Supplementary Note: Sequence Changes in a Minibinder Against the Ubiquitin-like Domain of Arabidopsis SUMO3

The site posed a mixed chemical problem: an exposed strand edge offered backbone hydrogen bonds, a greasy groove lay between that strand and a helix, and charged residues of both signs surrounded them. A binder therefore had to supply a matching strand, fill the groove with nonpolar side chains and place its charges opposite the right partners. The target was the ubiquitin-like domain of Small ubiquitin-related modifier 3 from Arabidopsis thaliana, a member of a family that is attached to other proteins and read by partners carrying short strand-forming motifs. All structures and outcomes below were computed by a prediction model, not measured, and may not reflect real binding.

Target sequence: AHVILKVKSQDGDEVLFKNKKSAPLKKLMYVYCDRRGLKLDAFAFIFNGARIGGLETPDELDMEDGDVIDACRAMSGG

Starting 72-residue binder: PSAAEVRRSAVRTAKEAVEVKDGLPARLLRYERPSARRAVLIFQVGGRQVRVDALLDPDGDVVMIVIRPHPQ

In the starting model, the binder used helix 1 and strand 4. Strand 4 paired with the target strand through backbone hydrogen bonds from Val63 to Lys18 and from Ile65 to Leu16. Between them, Met64 filled the groove formed by the target's Val15, Phe17, Val31 and Arg35. On helix 1, Thr13 met the target's Lys18, Glu16 lay against Ile4 but near the like-charged Asp65, and Lys21 formed a salt bridge with Glu14. Each variant below was built on the parent sequence, meaning the best design up to that point.

1. Met64→Glu/Ile65→Val: predicted binding deteriorated sharply versus the parent sequence. Both positions were in strand 4, where Met64 filled the target's groove and Ile65 paired through its backbone with Leu16. The model did not place the variant reliably, so its new contacts could not be read. A charged Glu probably suited the nonpolar Val15, Phe17 and Val31 poorly, but the two substitutions were not separated. The parent sequence was retained.

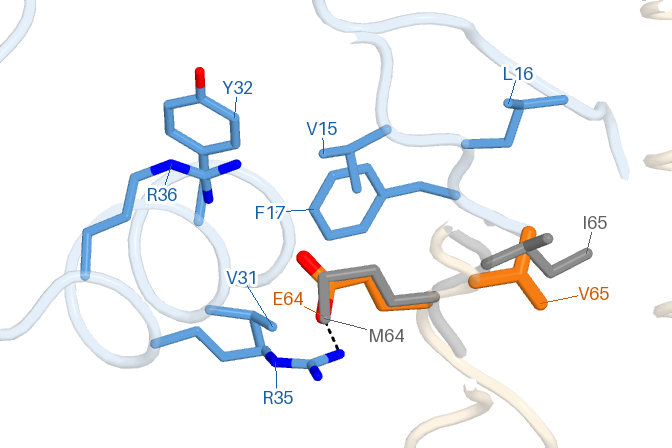
Met64→Glu and Ile65→Val are shown with the old side chains in gray, the new ones in orange and target residues, including Val15, Leu16, Phe17, Val31 and Arg35, in blue. Here and below, any dashes link polar atoms that lie close in one sampled model; the text counts only contacts that most of the models share.

2. Glu32→Gln/Asp61→Glu: taken together, these substitutions appeared to favor binding in the model. Residue 32, in strand 1, had no steady target contact before or after. Residue 61, in a loop, had none as Asp, whereas Glu61 came just within reach of the target's Lys18. The longer acidic side chain may have helped by approaching that positive charge, although the contribution of Gln32 was not isolated. Both substitutions were carried forward.

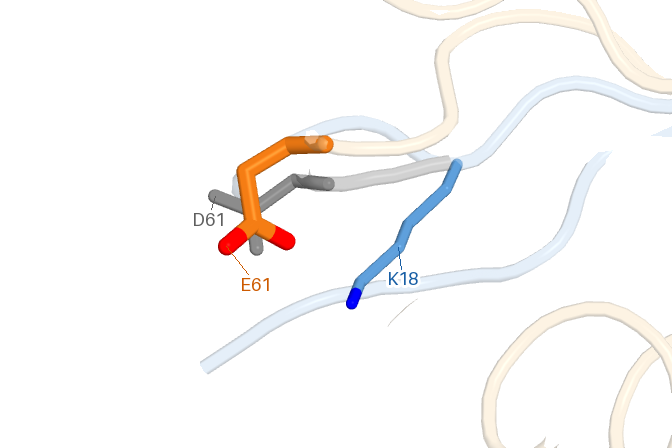
The close-up shows Asp61→Glu beside the target's Lys18.

3. Glu16→Asp/Glu61→Ala: this variant was predicted to bind the target far less avidly than the parent sequence. Glu16, on helix 1, had lain against the target's Ile4 with Asp65 nearby, and Glu61 had lightly touched Lys18. No trustworthy arrangement was predicted for the variant. The shorter Asp may have reached Ile4 less well, and Ala61 removed a charge opposite to that of Lys18; either change could have contributed. Neither was kept.

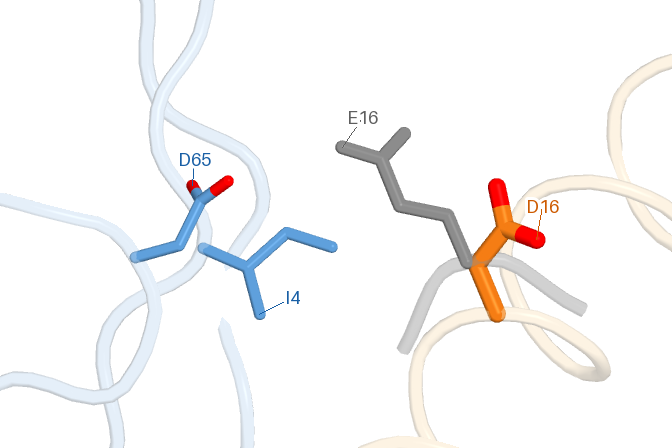
The close-up shows Glu16→Asp near the target's Ile4 and Asp65.

4. Re: Glu61→Gln/Ile65→Leu on this binder, the model expected it to bind the target much more loosely. Gln61 was similar in size to Glu but lacked the negative charge facing the target's Lys18. In strand 4, Ile65 had met Leu16 through its backbone, an interaction that Leu could in principle also make. The predicted pose was too uncertain to show what became of either contact, so the loss could not be assigned to one substitution. The parent sequence stood.

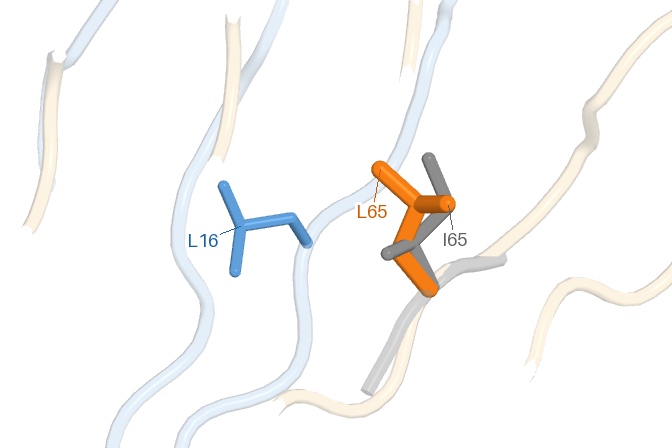
Ile65→Leu is drawn with the target's Leu16.

5. Met64→Phe/Ile67→Leu: it seemed that this pair, when placed in the parent sequence, was strongly unfavorable to predicted binding. Met64 had occupied the groove between the target's Val15, Phe17, Val31 and Arg35, while Ile67, further along strand 4, had rested against Leu16. Both replacements were nonpolar, so lost hydrophobicity was not an obvious cause. The stiffer aromatic ring may have fitted the groove less easily than flexible Met, but the model gave no dependable pose to test this. Neither substitution was adopted.

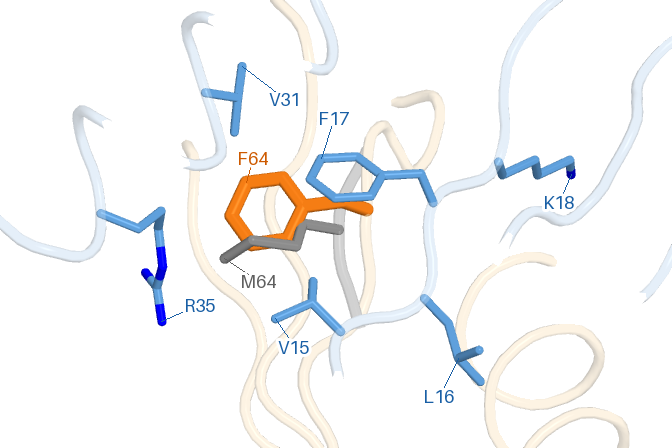
The close-up shows Met64→Phe among target residues including Val15, Phe17, Val31 and Arg35.

6. Leu28→Phe: the verdict was improved binding, as predicted. This single substitution lay in strand 1 and made no steady target contact as either Leu or Phe. The one listed gain was elsewhere, where the binder's Lys21 now also lay against the target's Leu16. Any benefit was therefore probably indirect, and the contacts did not show how it arose. Phe28 joined the parent sequence.

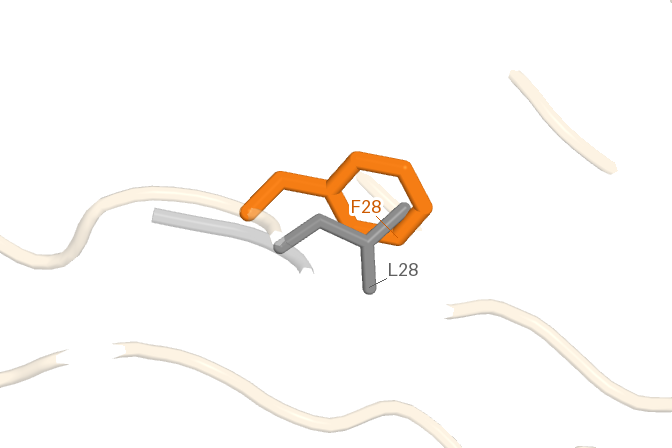
Leu28→Phe is shown at a position with no target residue close enough to be drawn.

7. Ala17→Ile: predicted binding deteriorated greatly versus the parent sequence. Ala17, on helix 1, had only grazed the target's Ile4 and Leu16, and the larger Ile contacted both more fully. Ile65 also gained contact with Leu16. In exchange, Thr13 lost its hydrogen bond and its packing against the target's Lys18, and Glu61 lost its salt bridge to the same residue. The added bulk had probably disturbed the neighboring contacts. Since this was the only substitution, the predicted loss belonged to it, and Ala17 was restored.

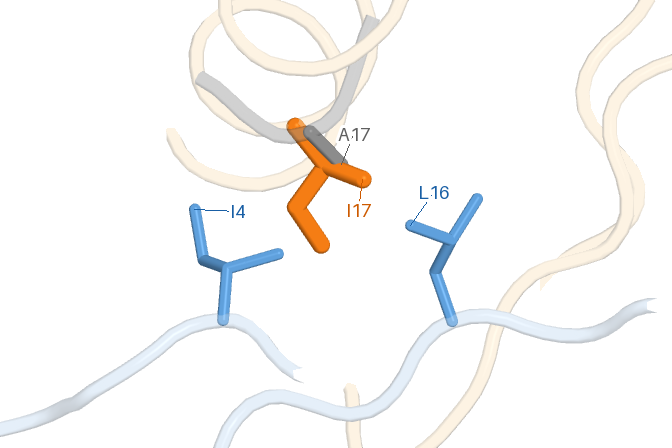
The close-up shows Ala17→Ile with the target's Ile4 and Leu16.

8. Thr13→Ile/Arg37→Asp: taken together, these substitutions appeared to disfavor binding strongly in the model. Thr13, on helix 1, had made a hydrogen bond to the target's Lys18 and lain against it; Ile could not reproduce the side-chain hydrogen bond. Arg37, in a loop, had no steady target contact, and Asp reversed its charge. With no reliable pose for the variant, the contacts could not show which substitution mattered. The parent sequence was unchanged.

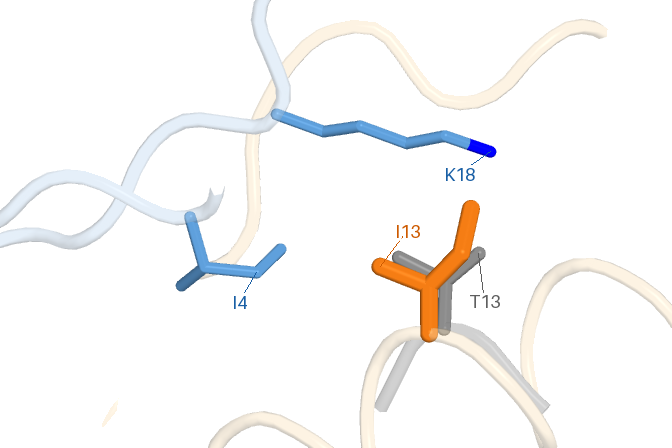
Thr13→Ile, laid onto the earlier design's pose, is shown near the target's Ile4 and Lys18.

9. Ser9→Asn/Thr13→Ile: this variant was likely, by prediction, to bind the target far less avidly than the parent sequence. Ser9, on helix 1, had no steady target contact, whereas Thr13 had engaged Lys18 as described above. The model again failed to settle on a pose. Asn9 was the larger polar residue and Ile13 the nonpolar one, but nothing in the contacts divided the loss between them. Neither was carried forward.

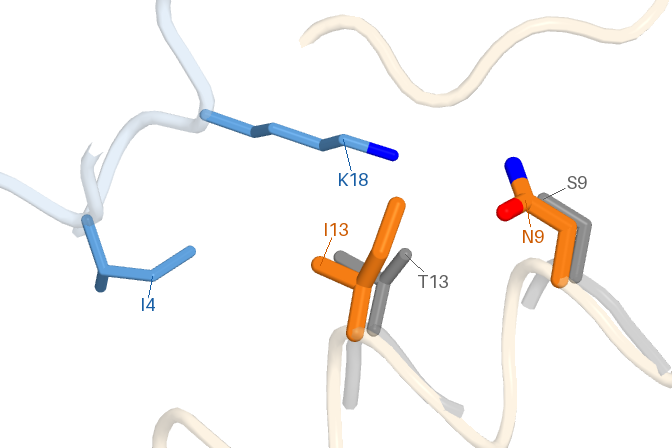
Ser9→Asn and Thr13→Ile, laid onto the earlier design's pose, are shown with the target's Ile4 and Lys18.

10. Re: Ile65→Thr/Arg68→Lys on this binder, the model expected it to bind the target much like the parent sequence. Thr65 kept the backbone pairing with the target's Leu16 and added a hydrogen bond from its side chain to the backbone of Leu16. Arg68, also in strand 4, had sat near the like-charged Arg35, and Lys68 made no steady contact. Against these changes, Glu61 lost its salt bridge with Lys18. The gains and the loss may have offset one another. The parent sequence was retained.

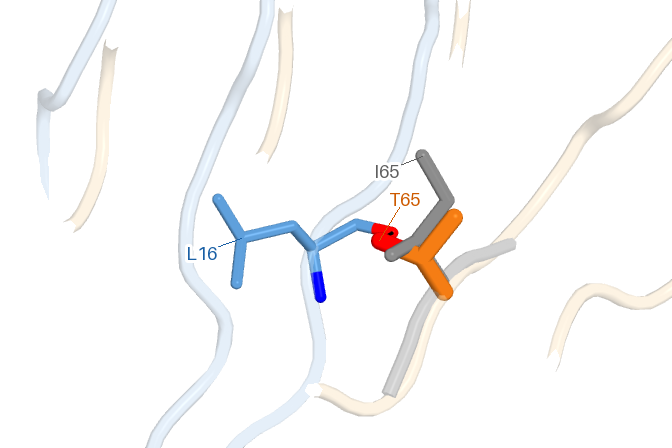
Ile65→Thr is drawn beside the target's Leu16.

11. Val63→Met/Ile67→Tyr: it seemed that this pair, when placed in the parent sequence, was highly unfavorable to predicted binding. Val63 had paired through its backbone with the target's Lys18, and Ile67 had lain against Leu16. Both new side chains were larger, and Tyr also brought a polar hydroxyl. Crowding along strand 4 was a possible cause, but the pose was too poorly defined to confirm it or to separate the two. Both were discarded.

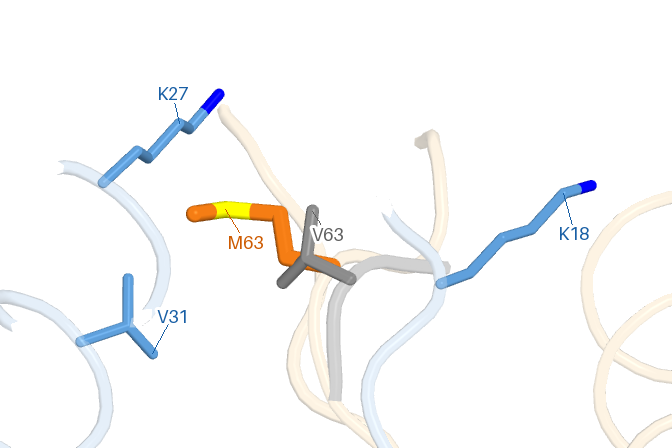
The close-up shows Val63→Met near the target's Lys18, Lys27 and Val31.

12. Gln32→Glu/Met64→Tyr: the verdict was greatly reduced binding, as predicted. Residue 32 returned to its original Glu and still made no steady target contact. Tyr64 touched the same four target residues as Met64: Val15, Phe17, Val31 and Arg35. Ile65 gained contact with Leu16, and Arg68 no longer sat near the like-charged Arg35. These contacts did not explain the loss, although a bulky, rigid ring may have been a poorer fit than Met. The parent sequence kept Gln32 and Met64.

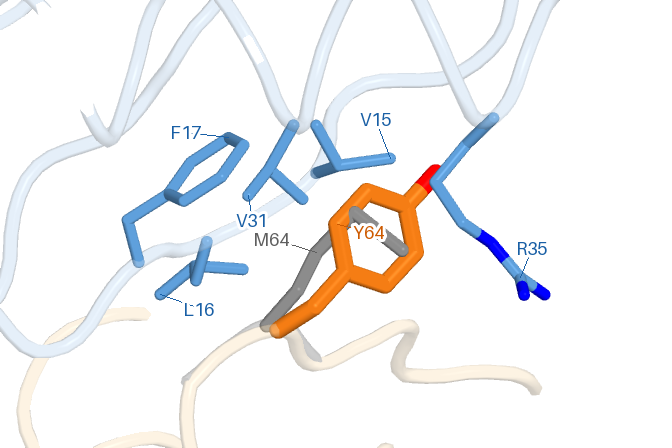
Met64→Tyr is shown with target residues including Val15, Phe17, Val31 and Arg35.

13. Glu61→Tyr/Val62→Ile: predicted binding deteriorated markedly versus the parent sequence. In this loop, Glu61 had formed a salt bridge with the target's Lys18, while Val62 had only grazed it. Tyr61 removed the negative charge, which probably left Lys18 less well matched. Ile62 was a modest enlargement whose effect was not isolated, and the variant had no dependable pose. The parent loop was kept.

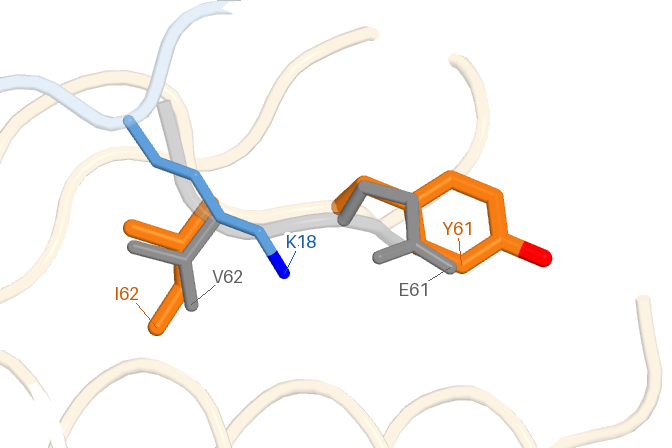
The close-up shows Glu61→Tyr and Val62→Ile beside the target's Lys18.

14. Thr13→Ile/Ile67→Val: taken together, these substitutions appeared to favor binding in the model. Ile13 gave up the hydrogen bond to the target's Lys18 but lay against both His2 and Lys18. Val67 was smaller than Ile and only grazed Leu16. Elsewhere in strand 4, Val63 gained contact with the target's Val31 and Ile65 with Leu16. The additional nonpolar contact may have outweighed the lost hydrogen bond, though the pair was not separated. Ile13 and Val67 entered the parent sequence.

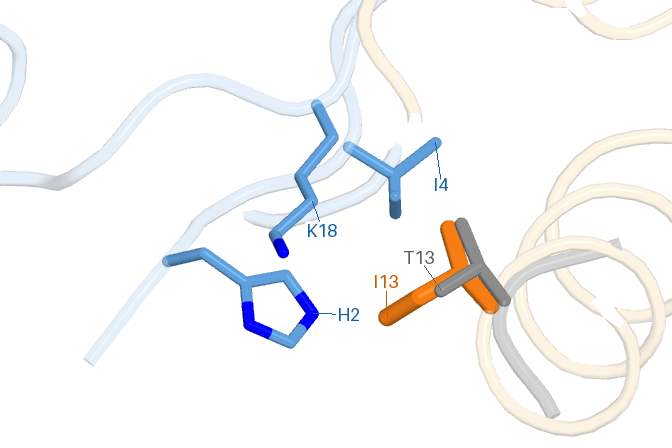
Thr13→Ile is shown with the target's His2, Ile4 and Lys18.

15. Asp22→Glu/Tyr31→Phe: this variant was likely, by prediction, to bind the target about as well as the parent sequence. Residue 22, on helix 1, stayed acidic, and residue 31, in strand 1, stayed aromatic but lost its hydroxyl. Neither had a steady target contact before or after, which fitted the small effect. The one listed change was that Ile65 no longer lay against the target's Leu16. The substitutions were not adopted.

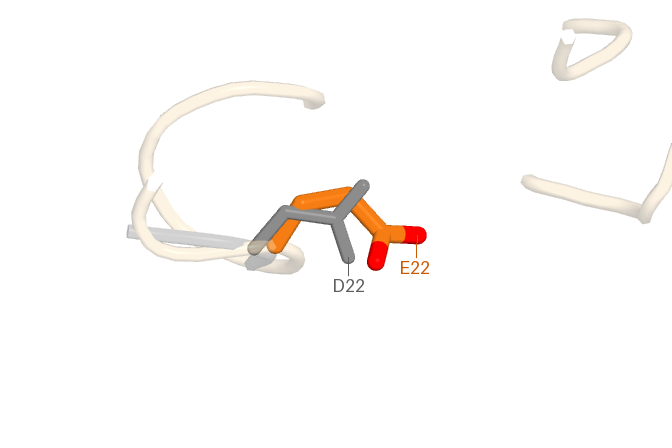
Asp22→Glu is shown at a position with no target residue close enough to be drawn.

16. Re: Ala14→Met/Arg37→Asp on this binder, the model expected it to bind the target far more loosely. Neither position, one on helix 1 and the other in a loop, had a steady target contact before or after. However, Glu16 lost its contact with the target's His2, and Val63 lost its contact with Val31. The damage was therefore probably indirect, whether from the bulk of Met14, the reversed charge at residue 37 or both. The parent sequence was left as it was.

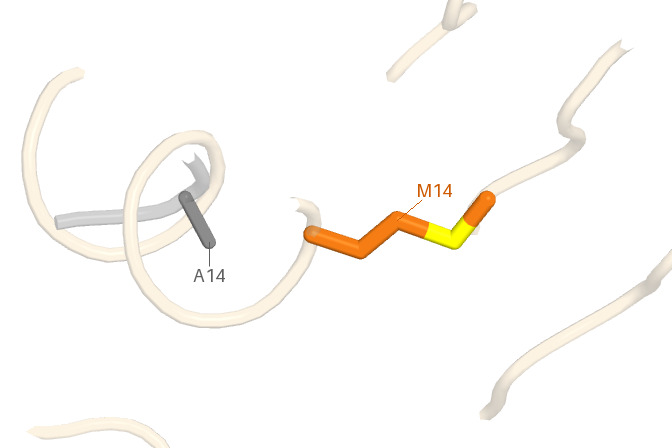
Ala14→Met is shown at a position with no target residue close enough to be drawn.

The overall best was the variant of paragraph 14, which carried Thr13→Ile, Leu28→Phe, Glu32→Gln, Asp61→Glu and Ile67→Val. It was predicted to bind far better than the starting design.

Final binder: PSAAEVRRSAVRIAKEAVEVKDGLPARFLRYQRPSARRAVLIFQVGGRQVRVDALLDPDGEVVMIVVRPHPQ

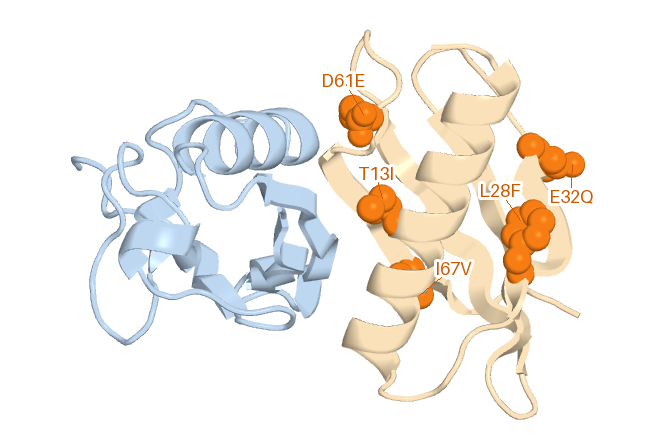
The whole final complex is shown with the target in pale blue, the binder in pale orange and the side chains that differ from the start as orange spheres.

What the predictions favored for this target was a strand flanked by a helix, with each region doing a different job. In strand 4, the backbones of Val63 and Ile65 paired with the target's Lys18 and Leu16, while Met64 filled the groove. Glu, Phe and Tyr at residue 64 all appeared in much weaker variants, always with a second substitution, so flexible, nonpolar Met was the safest choice. Position 65 tolerated Thr alongside Arg68→Lys; Val and Leu appeared only in losing pairs. At residue 67, Val succeeded alongside Ile13, whereas Leu and Tyr occurred in losing pairs.

Facing the target's Lys18, the predictions favored a long acidic side chain at residue 61. Ala, Gln and Tyr each accompanied a large loss, though never alone. On helix 1, Lys21 matched the target's Glu14 and was never varied, and Glu16 remained the better-supported choice over Asp, which was tried only once and in a pair. Residue 17 was best kept small, the clearest warning here because Ile was tested alone. Ile13 depended on its context, losing in two pairs and succeeding in a third.

Positions away from the interface also mattered. Phe28 helped on its own without touching the target, while Arg37→Asp appeared in two losing pairs and was best avoided, although its own effect was never isolated.